# Substitutions in a helical minibinder against a Borreliella Bdr protein

Target, a Bdr family repetitive protein from Borreliella (possibly a single domain): MKNIMENMITNIAQDRIYKELLKLGMEQSIALDLSRIYCENKLIFEDLDKLKKQFNLRFDNLIYKIDCLEDKLNDKIDSMEYCDS

Starting binder, 94 residues in three helices: SESQEILEEVAIKVYMKALKVMEDAVDAIDEAINGPITKEIRKKLRKSAKDLKRYIRLVKEIIKHVKNPELKKSAKDALKKMKILLKDAKKLLN

The two are predicted to dock like this:
């Protein structure tokens, strides 16, 4: 009984969110997906700035590693061109 | 308006989920560039590519409709980074 009531309440909230997103002119399949995402879990307040900063450090480090690997590859190719003379 | 307030609440939640998708992609790509690409790593890369494609589409649509400039800026930044991660994941899968 409790799970059935929770499912009904979630479906009502999802339909409301979906309809409001459609009013903005949003594409139907995306509005549906967004409404489902919003309703999957109750909104939990987290420190969004902290999460963003932590991700950015990890992203920047990864890009640096990739750039270093590309630089090493390019240096190797350039040295091969010199040797062809 | 109520539609804009609802969109902002949706955008914040989608942005938080997009951060998780991007973190998982960073992990998978980092594993793939630091050693041989195992079957397990390839599975992670395929999942990340699928998730990145989904959230790129969602975030693009949010950017079109959100009026809040701070949310729009954060969404645009996430979009740029997701496109980079998707490109890298696809390279590693080939």
């Amino acid at each position: 009984m409790k799970n059935i009531m929770e499912n009904m309440i979630t479906n009502i909230a999802q339909d409301r969110i979906y309809k409001e997103l459609l009013k903005l002119g949003m594409e139907q399949s995306i509005a549906l997906d967004l409404s489902r995402i919003y309703c999957e879990n109750k909104l939990i307040f987290e420190d969004l700035d902290k999460l963003k900063k932590q991700f950015n450090l990890r992203f920047d480090n990864l890009i640096y590693k990739i750039d270093c690997l590309e630089d090493k590859l390019n240096d190797k190719i350039d040295s091969m061109e010199y040797c062809d003379s | 308006s109520e539609s804009q307030e609802i969109l902002e609440e949706v955008a914040i939640k989608v942005y938080m989920k997009a951060l998780k998708v991007m973190e998982d992609a960073v992990d998978a790509i980092d594993e793939a560039i630091n050693g041989p690409i195992t079957k397990e790593i390839r599975k992670k890369l395929r999942k990340s590519a699928k998730d990145l494609k989904r959230y790129i589409r969602l975030v693009k649509e949010i950017i079109k409709h959100v009026k809040n400039p701070e949310l729009k800026k954060s969404a645009k930044d996430a979009l740029k980074k997701m496109k980079i991660l998707l490109k890298d994941a696809k390279k590693l899968l080939n």

The site was a long, mostly helical surface. At one end, binder helices 1 and 2 covered target I17, L21, L24, I30, L34 and Y38. Farther along, helices 1 and 3 met target F55, F59 and L62, bordered by R58 and K65. All structures and binding effects were computed, and none was measured. Each mutant was made from the best design so far, called the template, and compared with it.

## The middle of helix 1 and the edge of helix 2

The first mutant combined L19W, M22V, E61Y and D88V. Binder L19 had packed on target L51 and F55, M22 on F55, and E61 on M26 and I30 with a hydrogen bond to the E27 backbone; D88 had only grazed I63 and I66. In the model, the set seemed strongly unfavorable to binding. W19 lay on target K52 and F55, V22 kept F55, Y61 hydrogen-bonded to E27, and V88 reached I66. Binder S74 lost its hydrogen bond to target K52. Tryptophan may have fitted poorly, but no single substitution could be blamed.

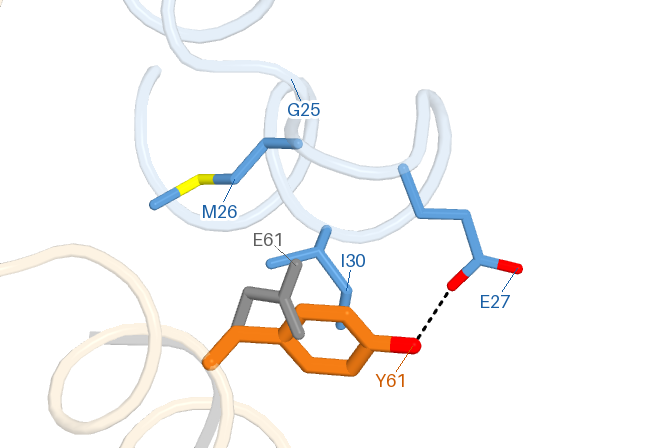
E61Y beside target G25, M26, E27 and I30, with the old side chain gray, the new one orange and target residues blue. Here and below, any dashes link polar atoms that lie close in one sampled model; some don't hold up in repeat predictions, and the text doesn't count them.

I12P, L58G, H65K and D88F came next. Binder I12 had no steady contact, L58 packed on target I30, D33 and L34, H65 hydrogen-bonded to the L24 backbone, and D88 lay near I63 and I66. The predicted outcome was no real change. P12 stayed clear of the target, G58 gave up most of its packing, K65 rested on target L24 through M26, and F88 packed on I63 and I66. Gains may have offset losses.

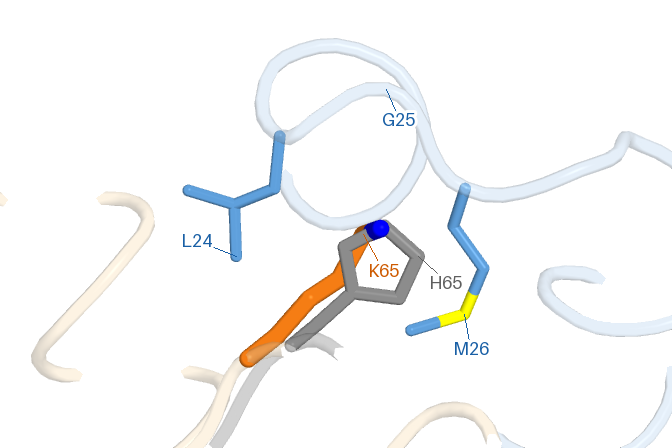
H65K with target L24, G25 and M26.

R57K altered a residue that only brushed target E27, S29 and I30. Predicted affinity stayed put. The lysine grazed only target I30, so this peripheral position probably contributed little with either basic side chain.

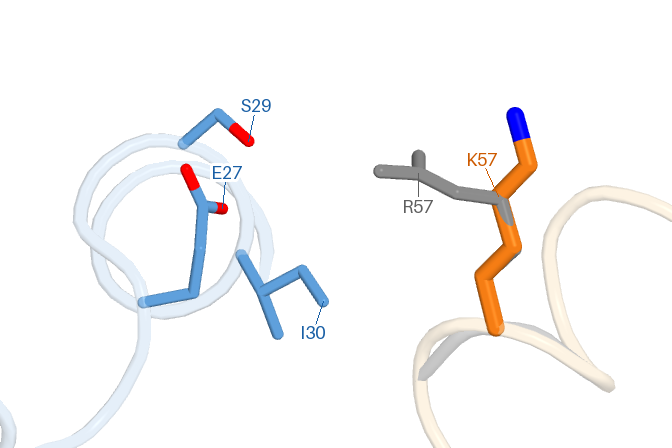
R57K with target E27, S29 and I30.

L19H replaced the leucine lying on target L51 and F55. This variant was predicted to engage the target less strongly than the template. The binder shifted, and H19 packed on target F55, R58, F59 and L62, hydrogen-bonding to R58. Binder M22 and E23 both lost their packing on F55. The new hydrogen bonds apparently did not repay putting a polar ring on a largely hydrophobic patch.

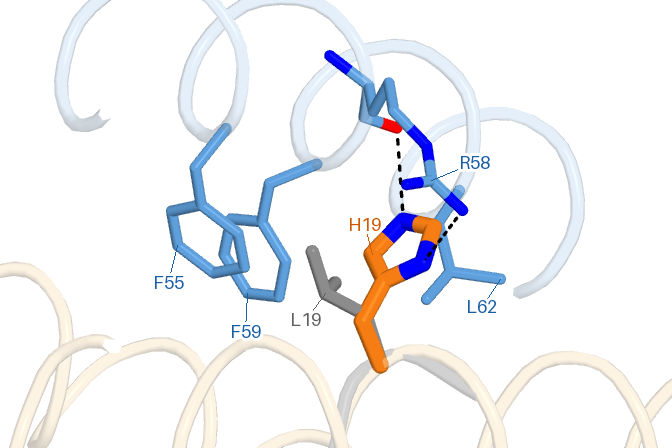
L19H with target F55, R58, F59 and L62, the old binder laid onto the new pose.

H65R changed the histidine that packed on target G25 and M26 and bonded to the L24 backbone. Modelled binding was comparable. Arginine hydrogen-bonded to the backbones of target L24 and G25, but binder E61 lost its bond to E27 and its packing on M26, perhaps an even trade.

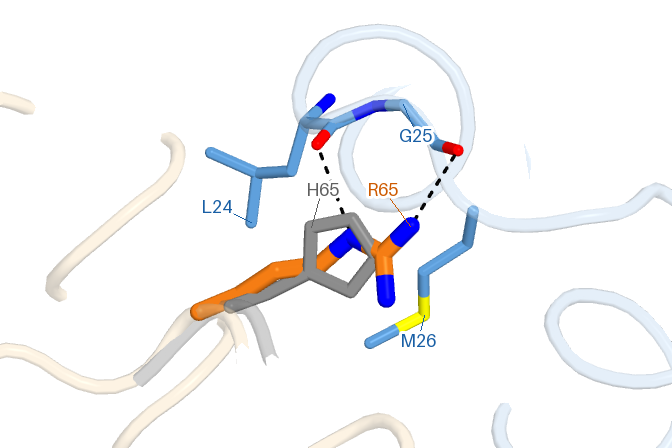
H65R with target L24, G25 and M26.

E9D, L19D, E23D and E61Q were made together. Binder E9 had hydrogen-bonded to target Y38, L19 and E23 had packed on F55, E23 had also paired with R58, and E61 had touched M26, E27 and I30. With these in place, predicted binding fell. In a shifted pose, D19 and D23 both formed salt bridges with target R58, D9 lost the Y38 hydrogen bond, and Q61 kept only I30. Neither D19 nor D23 packed on target F55, suggesting that salt bridges were a poor exchange for hydrophobic cover.

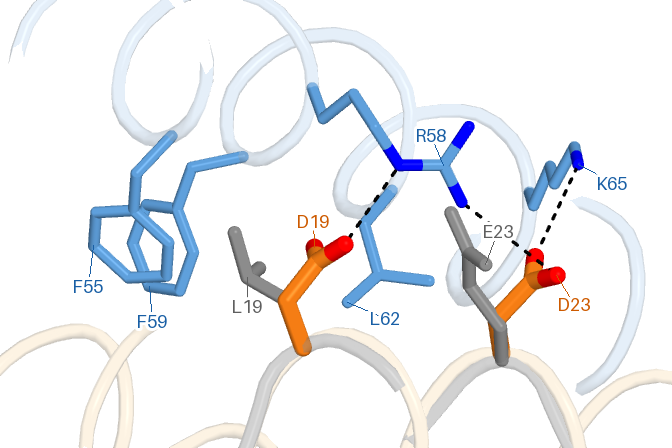
L19D and E23D with target F55, R58, F59, L62 and K65, the old binder laid onto the new pose.

## The end of helix 1 and the face of helix 3

I29A shortened a side chain that had packed on target L62. In the model it seemed favorable to binding, and the mutant became the template. The binder shifted, bringing A29 onto target L69 and the previously idle I12 onto L51 and K52. Binder L19 now lay across target F55, R58, F59 and L62, and D30 paired with K72. Removing bulk probably let helix 1 settle into a better position along the target.

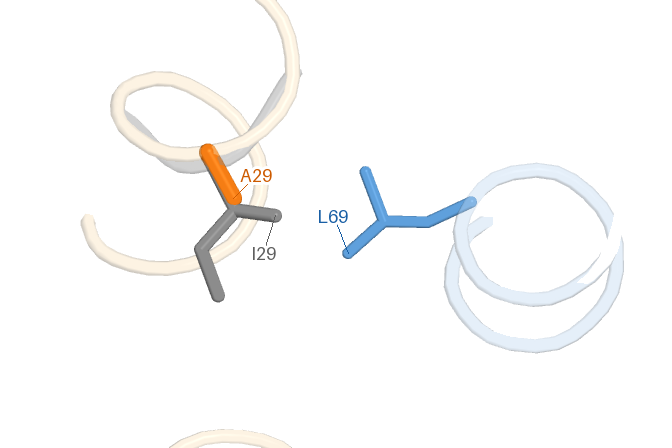
I29A with target L69, the old binder laid onto the new pose.

I84V trimmed a residue that now packed on target E70. The computed outcome was no change. Valine kept that contact, so the extra methyl group of isoleucine appeared dispensable.

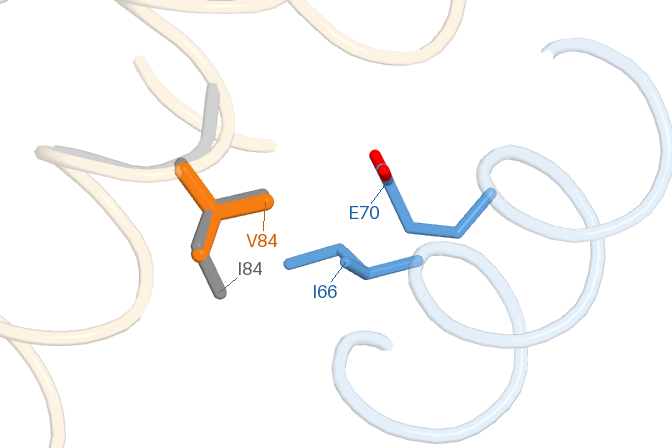
I84V with target I66 and E70.

E23D shortened the acid paired with target R58. Predicted affinity held steady. The aspartate paired with target K65 instead, suggesting that either neighboring positive charge could serve.

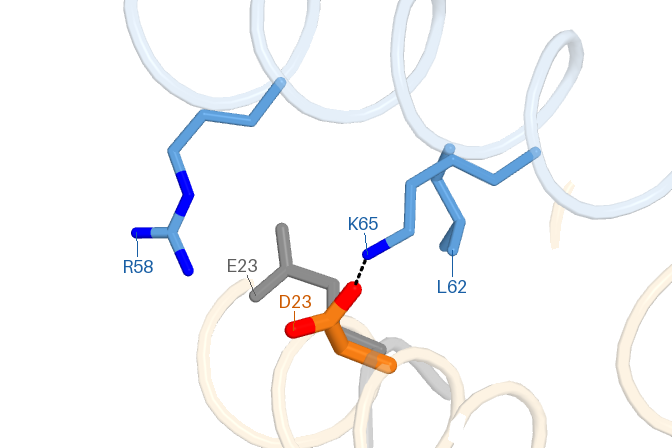
E23D with target R58, L62 and K65.

L19Y and D30V changed the leucine on the target F55 patch and the acid paired with K72. This variant was expected to engage the target less strongly than the template. Y19 touched the same residues as leucine, while V30 only grazed target L69. The K72 salt bridge disappeared, as did the one between binder E23 and target R58. Either substitution could have been responsible, although the result fitted a preference for leucine at 19.

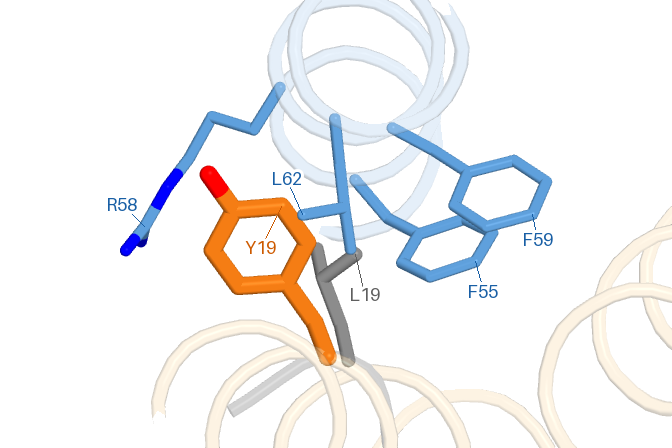
L19Y with target F55, R58, F59 and L62.

L58G, this time alone, removed the side chain lying on target I30, D33 and L34. Modelled binding was comparable. Glycine made only glancing contact, while binder V14 gained packing on target I37 and R54 on D33. These neighbors may have compensated, though glycine generally destabilizes a helix.

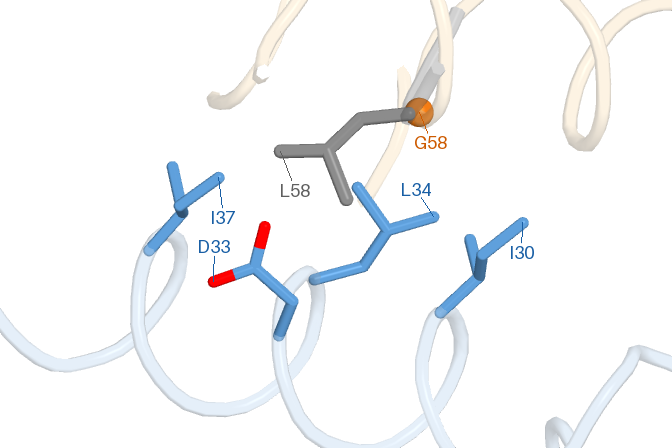
L58G with target I30, D33, L34 and I37.

D77Y replaced an aspartate resting on target F59. With it in place, predicted binding stayed level. Tyrosine also packed on F59, and binder K81 gained a salt bridge with target D67. The contacts did not explain why neither helped.

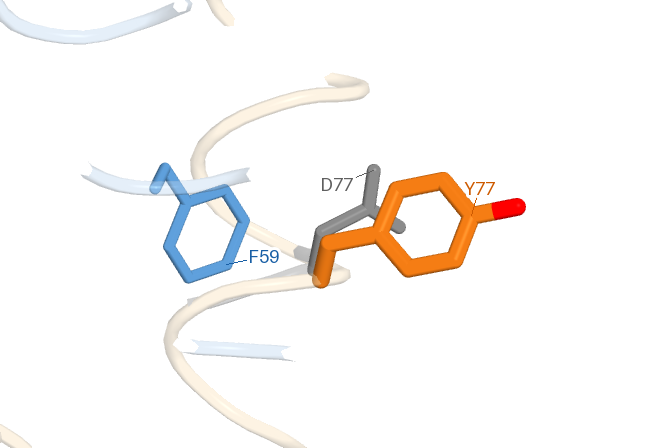
D77Y with target F59.

E2K, A29Q, E61K and K91R followed. Binder E2 had sat near the like charge of target E20, A29 on L69, E61 on M26, E27 and I30, and K91 just within reach of L73. The set seemed unfavorable to modelled binding. K2 hardly met target E20, K61 kept only I30, and R91 paired with E70. Q29 returned to target L62, and binder D30 lost K72. Restoring bulk at 29 may have partly undone the earlier shift, but that effect was not isolated.

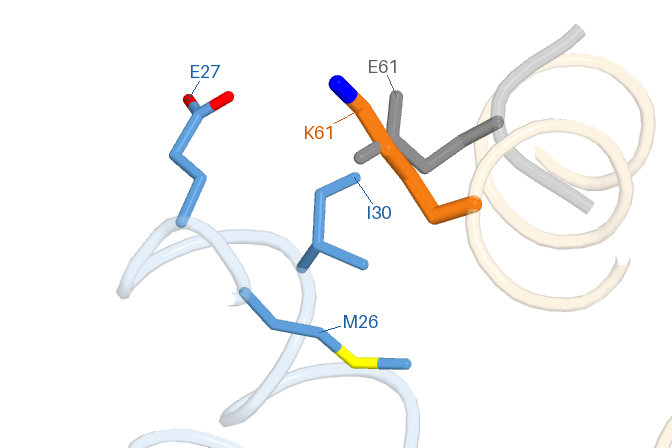
E61K with target M26, E27 and I30.

## Contacts around target Y38 and L69

K13L replaced a lysine packed on target Y38 and L51. The predicted outcome was no change. Leucine lay on target Y38 and N41, so the positive charge appeared unnecessary, while hydrophobicity alone brought no gain.

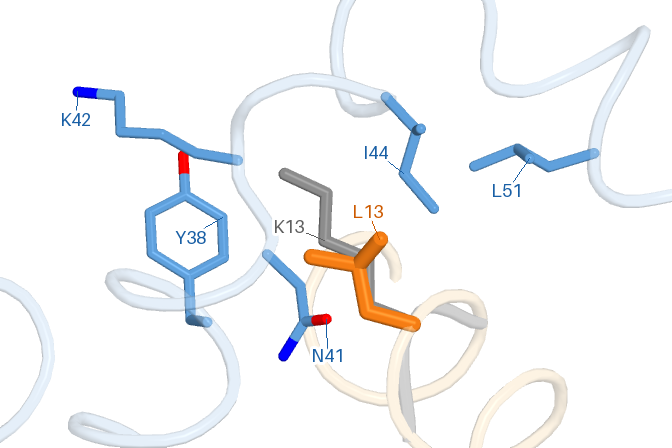
K13L with target Y38, N41, K42, I44 and L51.

K13V and K91I changed that same lysine and the one grazing target L73. Predicted affinity increased, and this mutant became the template. V13 packed on target Y38, and I91 just reached I77. Binder I12 gained target L48, V14 gained I37, and K17 hydrogen-bonded to N41. The compact valine may have let its neighbors approach more closely, but the credit could not be divided between the two substitutions.

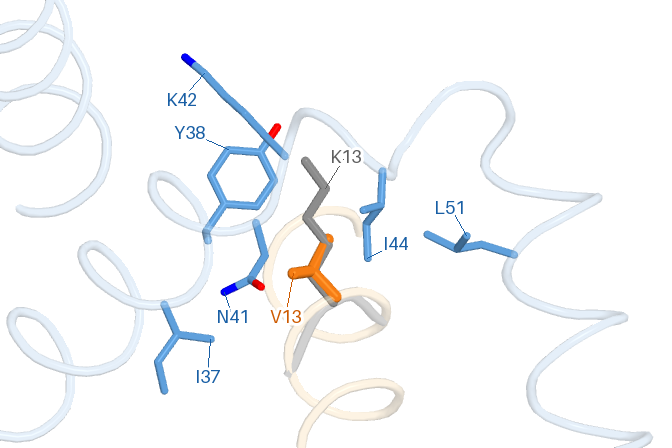
K13V with target I37, Y38, N41, K42, I44 and L51.

K20A, R54Y, K81A and D88M were then combined. Binder K20 had no steady contact, R54 paired with target D33 and packed on I37, K81 lay on F59, I63 and I66, and D88 touched L73 close to the like-charged E70. The variant was predicted to engage the target more strongly and became the template. Y54 hydrogen-bonded to target D33 and R36 while keeping I37, M88 packed on L69 and E70, A81 kept F59, and A20 grazed R58. Relief of repulsion at 88 and the tyrosine's hydrogen bonds were plausible contributors, though none of these substitutions was tested alone.

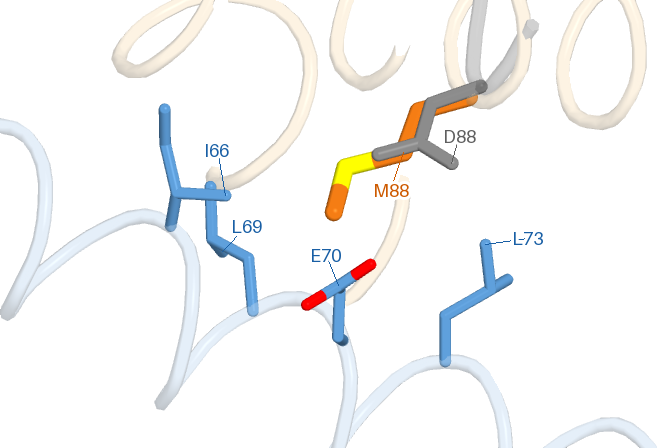
D88M with target I66, L69, E70 and L73.

I6V and I84T reduced side chains packed on target I17 and E20, and on E70, respectively. Modelled binding was comparable. Both smaller residues kept their partners, which probably explained the tolerance, although binder D30 lost its salt bridge with target K72.

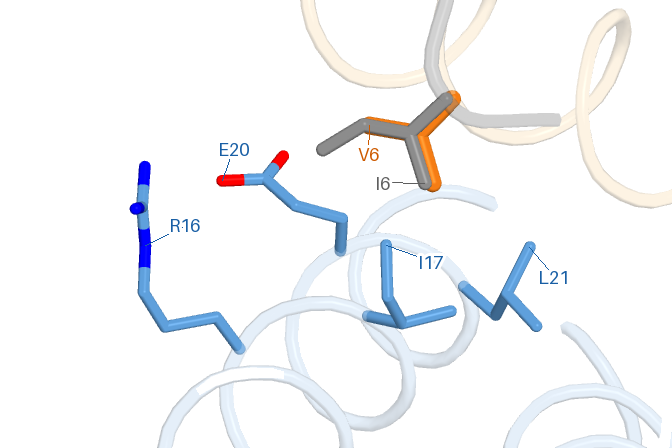
I6V with target R16, I17, E20 and L21.

The last mutant carried V10Y, K17S, V26L and I84R. Binder V10 had packed on target L34 and Y38, K17 had bonded to N41, V26 had lain on L62, K65 and L69, and I84 on E70. With these in place, predicted binding fell sharply. Y10 added a hydrogen bond to the target L34 backbone, L26 added I66, and R84 paired with D67 and E70, but S17 lost contact and binder D30 lost K72. Crowding at 10 or 26 was possible, yet the contacts alone did not explain so large a drop.

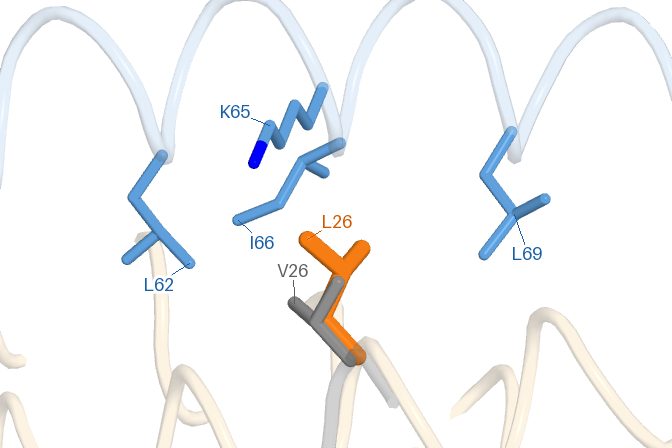
V26L with target L62, K65, I66 and L69.

## What the target wanted from a binder

The best design carried K13V, K20A, I29A, R54Y, K81A, D88M and K91I. It had a confidently modelled interface and was predicted to bind far better than the start.

Final binder: SESQEILEEVAIVVYMKALAVMEDAVDAADEAINGPITKEIRKKLRKSAKDLKYYIRLVKEIIKHVKNPELKKSAKDALKAMKILLKMAKILLN

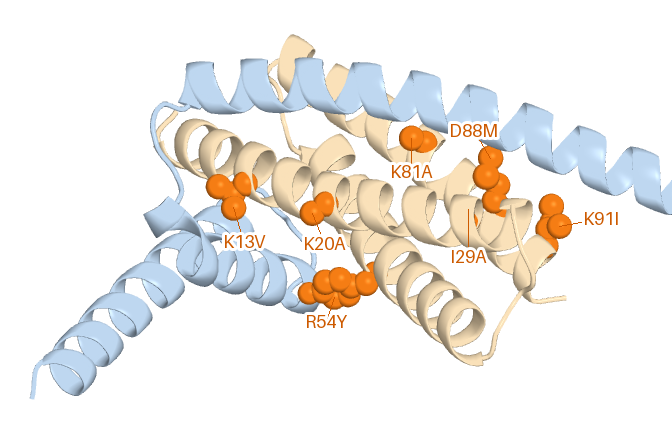
The whole final complex, target pale blue and binder pale orange, with side chains that differ from the start as orange spheres.

The predictions favored a long stripe of modestly sized hydrophobic side chains on binder helix 1. V10, V13 and V14 covered the target surface around L34, I37 and Y38; I12, Y15, M16, L19 and M22 surrounded F55 and F59; and V26 and I33 continued toward L69 and L73. Leucine was preferred at 19, where every mutant carrying a polar or aromatic replacement fared worse. Alanine at 29 was the only substitution predicted to help on its own.

Around that stripe, the favored design kept binder acids at 23 and 30 facing target R58 and K72, a tyrosine at 54 bonding to D33 and R36, and uncharged residues at 81, 88 and 91 along the target's F59 to L73 stretch. Binder positions 57, 58, 65, 77 and 84 tolerated the single substitutions tried. The predictions argued against replacing L19 and, less directly, against adding bulk at 10, 26 or 29, or trading hydrophobic packing for extra salt bridges.